# Designing a minibinder against FtsE

An arginine projects from a helix of cell division ATP-binding protein FtsE, placing a positive charge beside a patch of nonpolar side chains. An 86-residue helical minibinder is modelled against this site. All structures here are computer-generated, and every effect on binding is predicted from them, not measured.

Target sequence: MIQFQHVFKSYGQGANILADINFSIAPGEFVFVSGPSGAGKSTLLKLIGGLEAPTRGSVIVKGQHMDQIGSRARPYLRRAVGVILQNMHLLYDRSAFENVMLPLAVIGLSSDKAAARARAAIAKVGLSGKEQLNPIALSGGEQQRLAIARAIVNKPAILIADEPTANLDQASAQKILEVFRDFNRVGVTTLIASHDLELLRRHANRTLLIEPGRFKDLGTHA

Starting binder: MSEEEEKELKKLVKEALEIIEKILSGENDDEYKYADEFDEKMVKIRKILGKEKSEEKLRKILSQYKSKKAQDLHIMLYRYLSQFYP

In silico complex, binder last:
């Protein structure tokens, strides 16, 4: 599903944020990417999502070499990988429903089929009855669940999330992780970047540890 | 922006709008029929417009077309997709 082969990433003439990263992820895994802020967690996720290219080495996602990806393969990858960034990028001049409809419009789905899928996605994240609200009227945890609904509405094979529980209380964070776990249970390969070790202990099968100058695959949690 | 780039930009914007009009009319019965074409055009539009005031520039070009609903959706999709472009 996902493979890193001797991956390096740097910005400008700065030091490598990622240095000689090697691992593979099988379909259906639930993986935490652990480490302190600034250690390269977001960079690793962005490489998987095709948002950035490696400086050296190979990143392979669903058989696509991300360092060689052309304009023809980008739409395929965008549909295959649901991306949730810490900055949610919700459109605050549109309703919650209209936000979730956007990925469906990109693929050309008819309005009737798109509306049904958008409502189903919103319901799956616990936002039934709030479809017509502007995101500004939602709590921070509710806005995060709306971003998840938008990311999953096209039924991606891979879901990546960058600190999705940051700035949420423990109860809200738990609800967010159960939403990710539910999608993982139906086969969605899931990667979550977090510095919260307690969440790791409760939910993830496997941990990739990133620290400044160090990367380690800690393997499957028993 | 060169005259050649401006001509290509206007062509791309019009073609993307035509795809949106087909989606809105309900004439598309095949999921993903336009997805690759539409995304490719939006990437090219972003490359020509650049990042600075790109939405404003796009709205100005779109204002010459009659369908306000199609114009609005074009802008919303541009904003949504822009988070994924390099």
């Amino acid at each position: 599903m996902i493979q890193f082969q001797h991956v390096f990433k740097s910005y400008g003439q700065g030091a490598n944020i990622l240095a000689d990263i090697n691992f593979s992820i099988a379909p259906g895994e639930f993986v935490f990417v652990s480490g302190p802020s600034g250690a390269g967690k977001s960079t690793l996720l962005k490489l998987i999502g095709g948002l950035e290219a490696p400086t050296r080495g190979s990143v392979i996602v669903k058989g696509q070499h991300m360092d060689q990806i052309g304009s023809r393969a980008r739409p395929y990858l965008r549909r295959a990988v649901g991306v949730i960034l810490q900055n949610m990028h919700l459109l605050y001049d549109r309703s919650a429903f209209e936000n979730v409809m956007l990925p469906l419009a990109v693929i050309g789905l008819s309005s009737d089929k798109a509306a049904a899928r958008a409502r189903a996605a919103i319901a799956k994240v616990g936002l039934s009855g709030k479809e017509q609200l502007n995101p500004i009227a939602l709590s921070g945890g509710e806005q995060q669940r709306l971003a998840i609904a938008r990311a999953i509405v096209n039924k991606p094979a891979i879901l990546i999330a960058d600190e999705p529980t940051a700035n949420l209380d423990q109860a809200s964070a738990q609800k967010i992780l159960e939403v990710f776990r539910d999608f993982n249970r139906v086969g969605v390969t899931t990667l979550i970047a977090s510095h919260d070790l307690e969440l790791l202990r409760r939910h993830a099968n496997r941990t990739l540890l990133i620290e400044p100058g160090r990367f380690k695959d800690l393997g499957t949690h028993a | 922006m060169s005259e050649e780039e401006e001509k290509e930009l206007k062509k791309l914007v019009k073609e993307a709008l035509e795809i949106i009009e087909k989606i809105l009319s309900g004439e598309n019965d095949d999921e993903y029929k336009y997805a690759d074409e539409f995304d490719e055009k939006m990437v090219k539009i972003r490359k020509i417009l650049g990042k600075e005031k790109s939405e404003e520039k796009l709205r100005k070009i779109l204002s010459q077309y009659k369908s306000k609903k199609a114009q609005d959706l074009h802008i919303m999709l541009y904003r949504y997709l822009s988070q994924f472009y390099p």

The arginine is target R78, and the patch includes target L102, A105, V106 and I107. Each step makes substitutions in the running best, initially the starting binder, and is compared with it.

## Helix 4 and the approach to helix 2

Step 1 is M76R/Y85I. Binder M76, on helix 4, lies against target L91 and R94, while Y85, in the tail, rests on target R78. The pair is predicted to be severely damaging and is dropped. No reliable bound arrangement emerges. An arginine beside target R94 may be repelled, though losing the tyrosine ring could also matter.

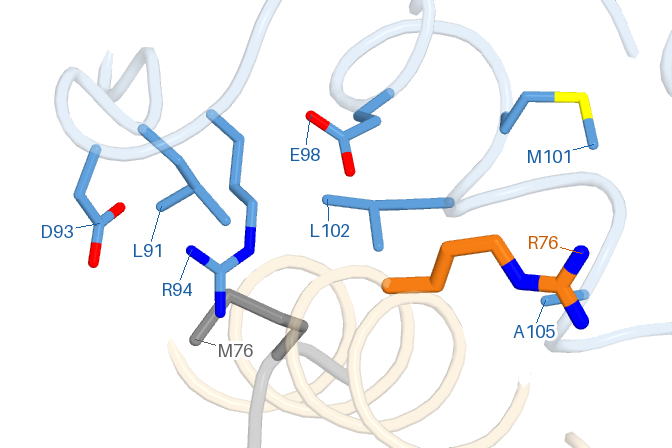
M76R overlaid on the earlier pose near target L91, R94 and L102, with the old side chain gray, the new one orange and target residues blue. These views use one predicted model apiece and draw its polar contacts as dashes; the text follows the consensus of the predictions, so the two can differ.

Step 2 tries Y32F/M76S. Binder Y32, in the loop before helix 2, contacts target R79 and I107, and M76 meets target L91 and R94. This is predicted to improve binding and becomes the running best. F32 keeps both partners and adds a backbone hydrogen bond with target I107, while S76 hydrogen-bonds to target R94. Binder L81 also reaches target R78. A small hydroxyl plausibly suits the arginine's polar tip, but either substitution could supply the gain.

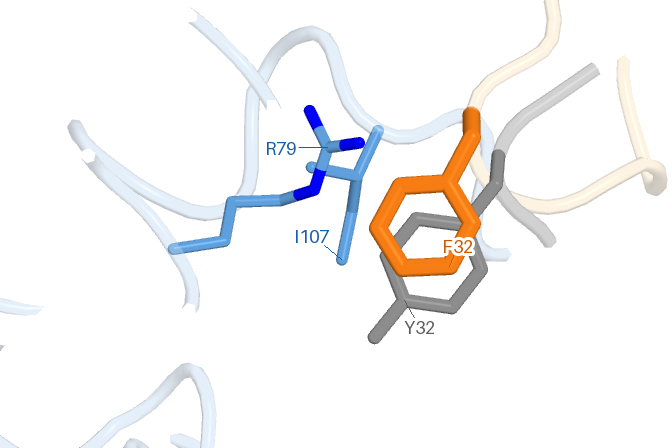
Y32F beside target R79 and I107.

Step 3 makes D29Y/R79I. Binder loop residue D29 grazes target S110. Binder R79, on helix 4, lies along target L91 and forms a salt bridge with target D93, close to the positive target R94. Binding is predicted to be greatly impaired, and the model cannot place the binder with confidence. Removing the salt bridge is a likely contributor.

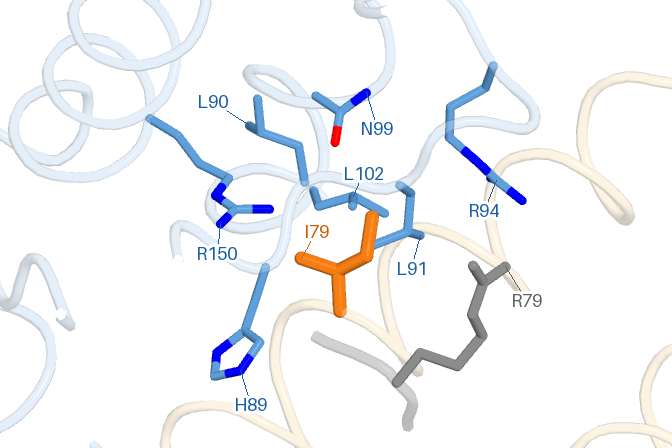
R79I overlaid on the earlier pose, near target H89, L91 and R94.

In step 4, I23F/K33V replaces two marginal contacts: binder I23, on helix 1, with target A105, and K33, on helix 2, with target I107. The change is predicted to be damaging. F23 spreads over target A105, G108 through S111, and A114, with a backbone hydrogen bond to S111, while V33 has no lasting partner. The added contacts do not explain the result.

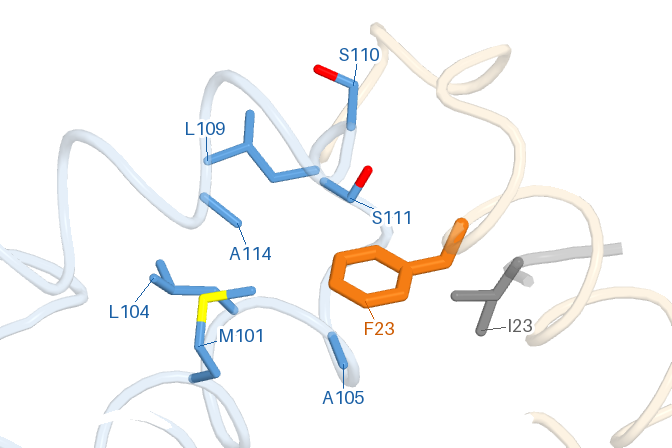
I23F among target A105, L109, S110, S111 and A114.

Step 5 introduces F32W/L73S. Binder F32 sits against target R79 and I107, and L73, on helix 4, brushes target L102. The pair is predicted to impair binding severely, leaving no dependable pose. Tryptophan may be too bulky here, or serine may weaken the nonpolar support for helix 4.

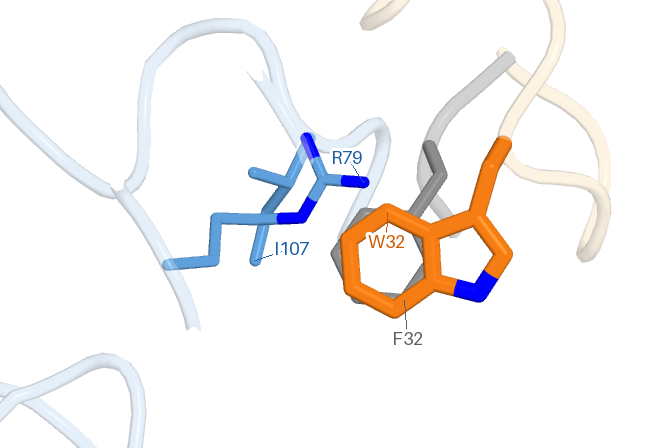
F32W overlaid on the earlier pose, beside target R79 and I107.

## The nonpolar patch and its charged borders

Step 6 is K33W/Y80L. Binder K33 skims target I107, whereas Y80, on helix 4, nestles against target L102, P103 and R150. The prediction is heavy damage, with no convincing complex. Leucine probably cannot replace a ring able to cover both nonpolar residues and an arginine, although the tryptophan may share responsibility.

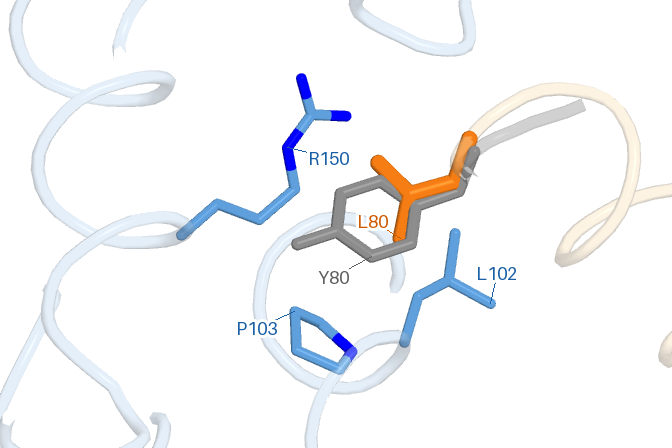
Y80L near target L102, P103 and R150.

Step 7 applies R79K/Q83E to helix 4, where binder R79 engages target L91 and D93, and Q83 leans on target H89. Together they are predicted to impair binding. Yet K79 retains the packing and salt bridge, E83 adds a hydrogen bond to target H89, and binder E31 pairs with target R79. These contacts offer no clear cause for the decline.

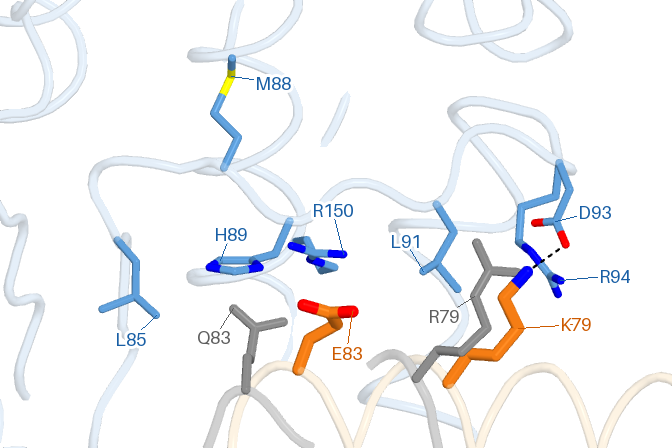
R79K/Q83E with target H89, L91, D93 and R94.

Step 8 tests E31R/D39Q. Binder loop residue E31 touches target L109 and pairs with target R117, while D39, on helix 2, touches target P75 and pairs with target R78. This combination is predicted to be damaging. R31 now lies against target G108 and L109, and Q39 against target V106. Both salt bridges disappear, as does the hydrogen bond from binder N28 to target G108. A more positive binder may be a poorer match for this arginine-rich surface.

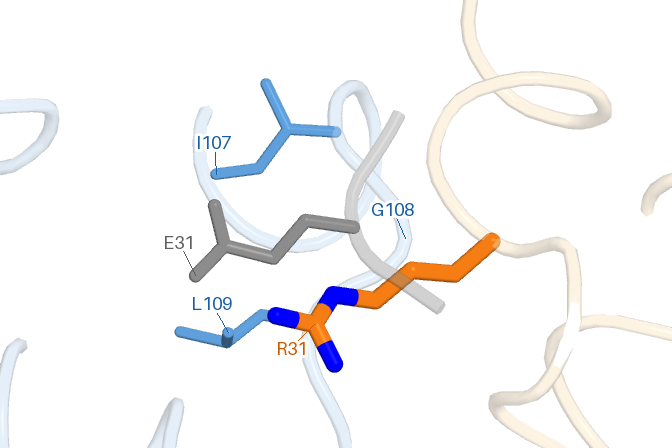
E31R near target I107, G108 and L109, with the old binder overlaid on the new pose.

Step 9 brings I23W/L77H. Binder I23 lightly touches target A105, and L77, on helix 4, sits on target L102 and A105. Binding is predicted to be sharply impaired, and the binder's placement becomes uncertain. Polar histidine likely fits this greasy patch poorly, and tryptophan could crowd its edge.

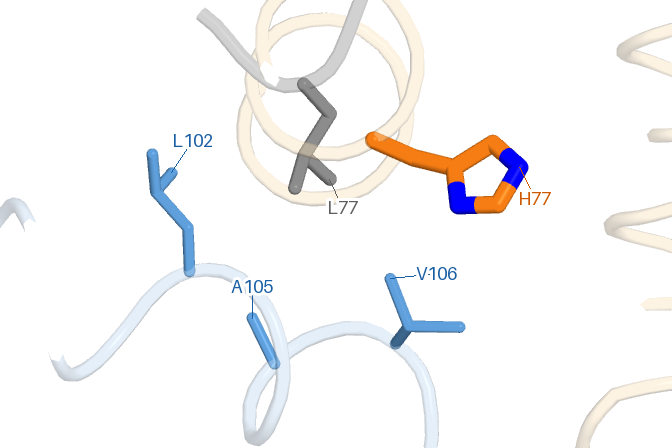
L77H facing target L102, A105 and V106.

Step 10 is F32D/S76M. Binder F32 contacts target R79 and I107, and S76 hydrogen-bonds to target R94. The pair is predicted to be highly damaging and yields no trustworthy complex. Methionine is compatible with docking in the starting binder, so suspicion falls mainly on aspartate, which offers target I107 little nonpolar surface.

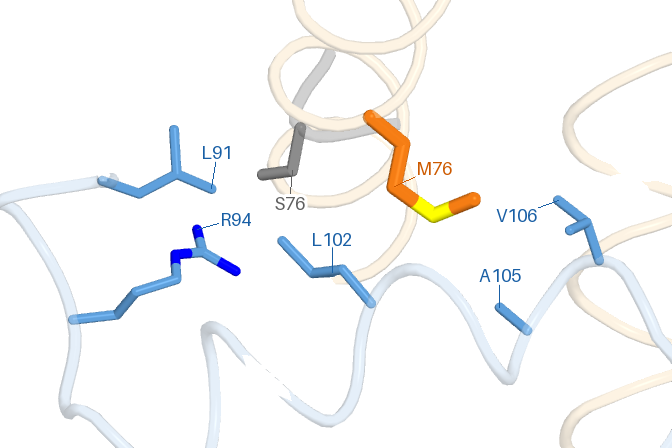
S76M near target L91, R94 and L102.

## Helix 2 and the helix 1 edge

Step 11 makes A35S/D39H on helix 2. Binder A35 touches target I107, while D39 contacts target P75 and forms a salt bridge with target R78. The pair is predicted to be advantageous and joins Y32F/M76S in the running best. S35 stays on target I107, and H39 lies against target R78. Binder D36 gains salt bridges with target R74 and R78, and F32 reaches target Y76, although binder L81 and F84 leave target R78. The charge pairing seems to move to D36, which may make the acid at position 39 dispensable.

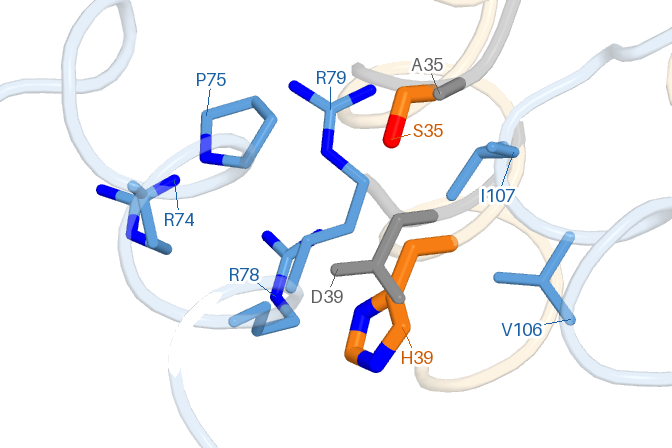
A35S/D39H with target R74, P75, R78 and I107.

Step 12 tries F38I/H74F. Binder F38, on helix 2, presses on target V106, while H74, on helix 4, has no consistent target contact. Binding is predicted to improve, and both substitutions are carried forward. I38 only grazes target A105 and V106, and F74 still lacks a steady partner. Elsewhere, binder I23 settles onto target A105 and S110, and L77 onto target V106. The benefit may be indirect, with altered packing in the binder letting neighbouring residues seat more closely.

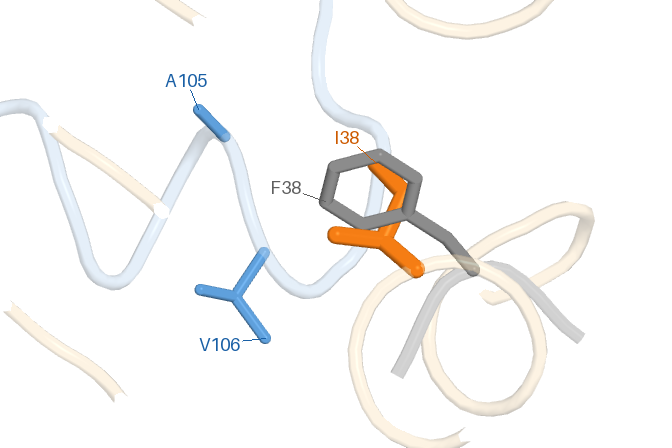
F38I beside target A105 and V106.

Step 13 introduces I23K/Y85F. Binder I23 now contacts target A105, G108 and S110 and shares a backbone hydrogen bond with target S111, while Y85 just reaches target L51. The substitutions are predicted to impair binding. K23 keeps target A105 and hydrogen-bonds to the backbone of target L109, but F85 makes no stable contact. Binder Y80 also loses target V106, and F84 loses target L85. The new polar bond apparently fails to offset the lost packing.

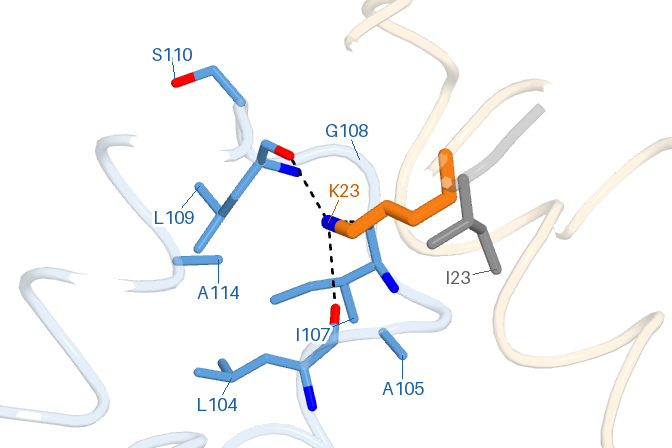
I23K among target A105, G108, L109 and S110.

In step 14, L24Q/S35V alters binder L24, which brushes target S111 from helix 1, and S35, which rests on target I107. This is predicted to be strongly damaging. Q24 has no regular partner, while V35 contacts target P75, V106 and I107. Binder I23 loses target A105, S110 and its backbone bond with S111. The branched valine may wedge the surfaces apart, or glutamine may unsettle the end of helix 1.

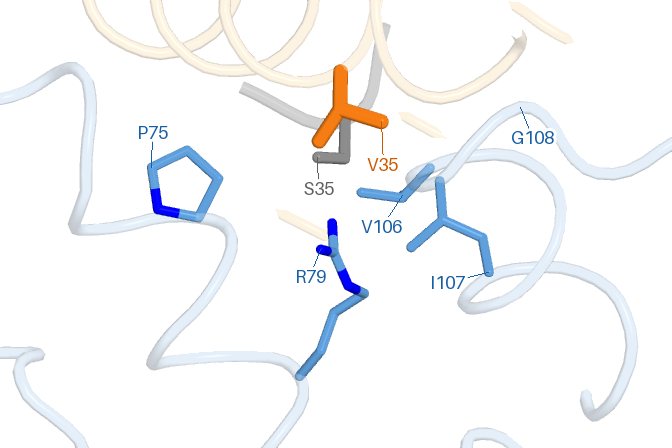
S35V near target P75, V106 and I107.

## Helix 4 at the target's D93 loop

Step 15 is Y34N/R79D. Binder Y34, on helix 2, skims target V106, I107 and G108, and binder R79 engages target L91 and D93. A large impairment of binding is predicted. N34 has no steady contact, and D79 keeps target L91 without the salt bridge. The binder shifts, moving its I23 from target A105, G108 and S110 onto V106. Repulsion from target D93 may contribute, as may losing the tyrosine.

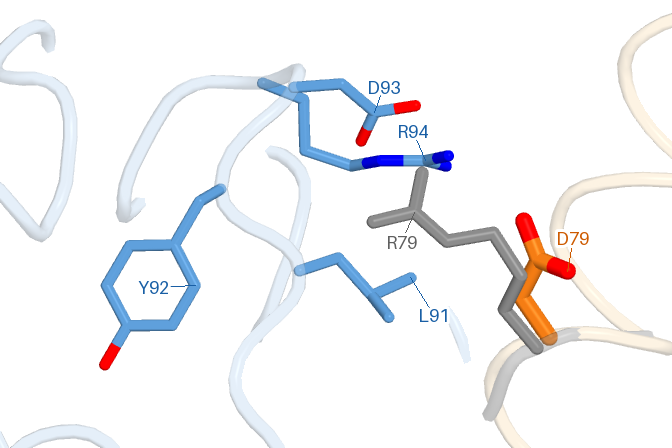
R79D with target L91, Y92, D93 and R94.

Step 16 tests R79A/F84I on helix 4. Binder R79 contacts target L91 and D93, while F84 fits against target L51, V83 and L85. The pair is predicted to be very damaging, so the running best stands. A79 retains only target L91, and I84 makes glancing contact with target L51 and H89. Binder Y85 moves onto target L51, but that probably cannot compensate for the missing salt bridge and aromatic packing.

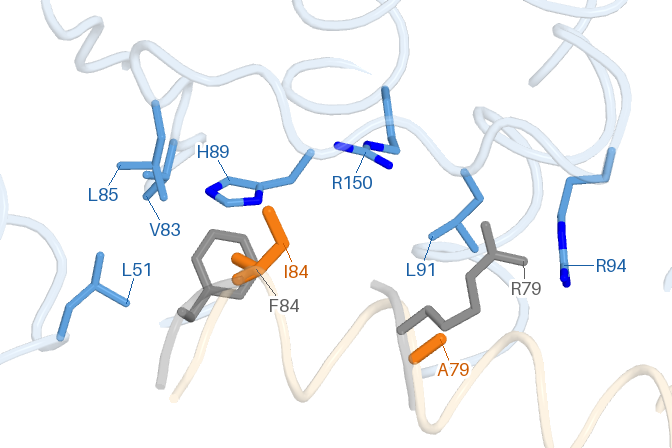
R79A/F84I with target L51, V83, L85, H89 and L91.

## The whole interface

The overall best comes from step 12 and carries Y32F/A35S/F38I/D39H/H74F/M76S. Together these substitutions are predicted to improve binding greatly over the start, with a confidently modelled interface.

Final binder: MSEEEEKELKKLVKEALEIIEKILSGENDDEFKYSDEIHEKMVKIRKILGKEKSEEKLRKILSQYKSKKAQDLFISLYRYLSQFYP

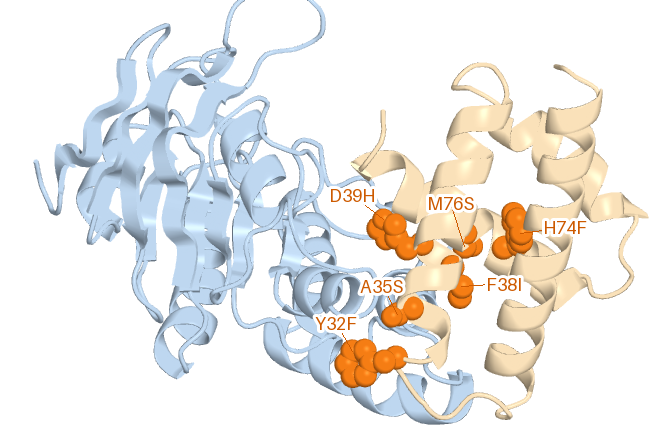
The final complex, with the target pale blue, the binder pale orange and side chains that differ from the start as orange spheres.

The predictions favor a nonpolar face on binder helix 4. Its L77, Y80 and L81 cover the target patch from L102 to V106, and its aromatic F84 meets target L51, V83 and L85. Beside that face, they favor arginine at binder position 79 for target D93 and a small hydroxyl at 76 for target R94. On helix 2, binder D36 and E40 supply negative charge for target R78, with H39 alongside. At the edge, the preferred binder residues are isoleucine at 23, N28 bonding to the backbone of target G108, phenylalanine at 32 and a small side chain at 35.

The predictions disfavor designs that replace binder R79, remove the rings at 80 or 84, put a polar residue at 77, or add bulk at 23, 32 or 35. Because substitutions come in pairs, each single-position preference remains an inference. Extra contacts at one residue do not ensure better predicted binding, so a substitution is best judged by how the whole interface sits.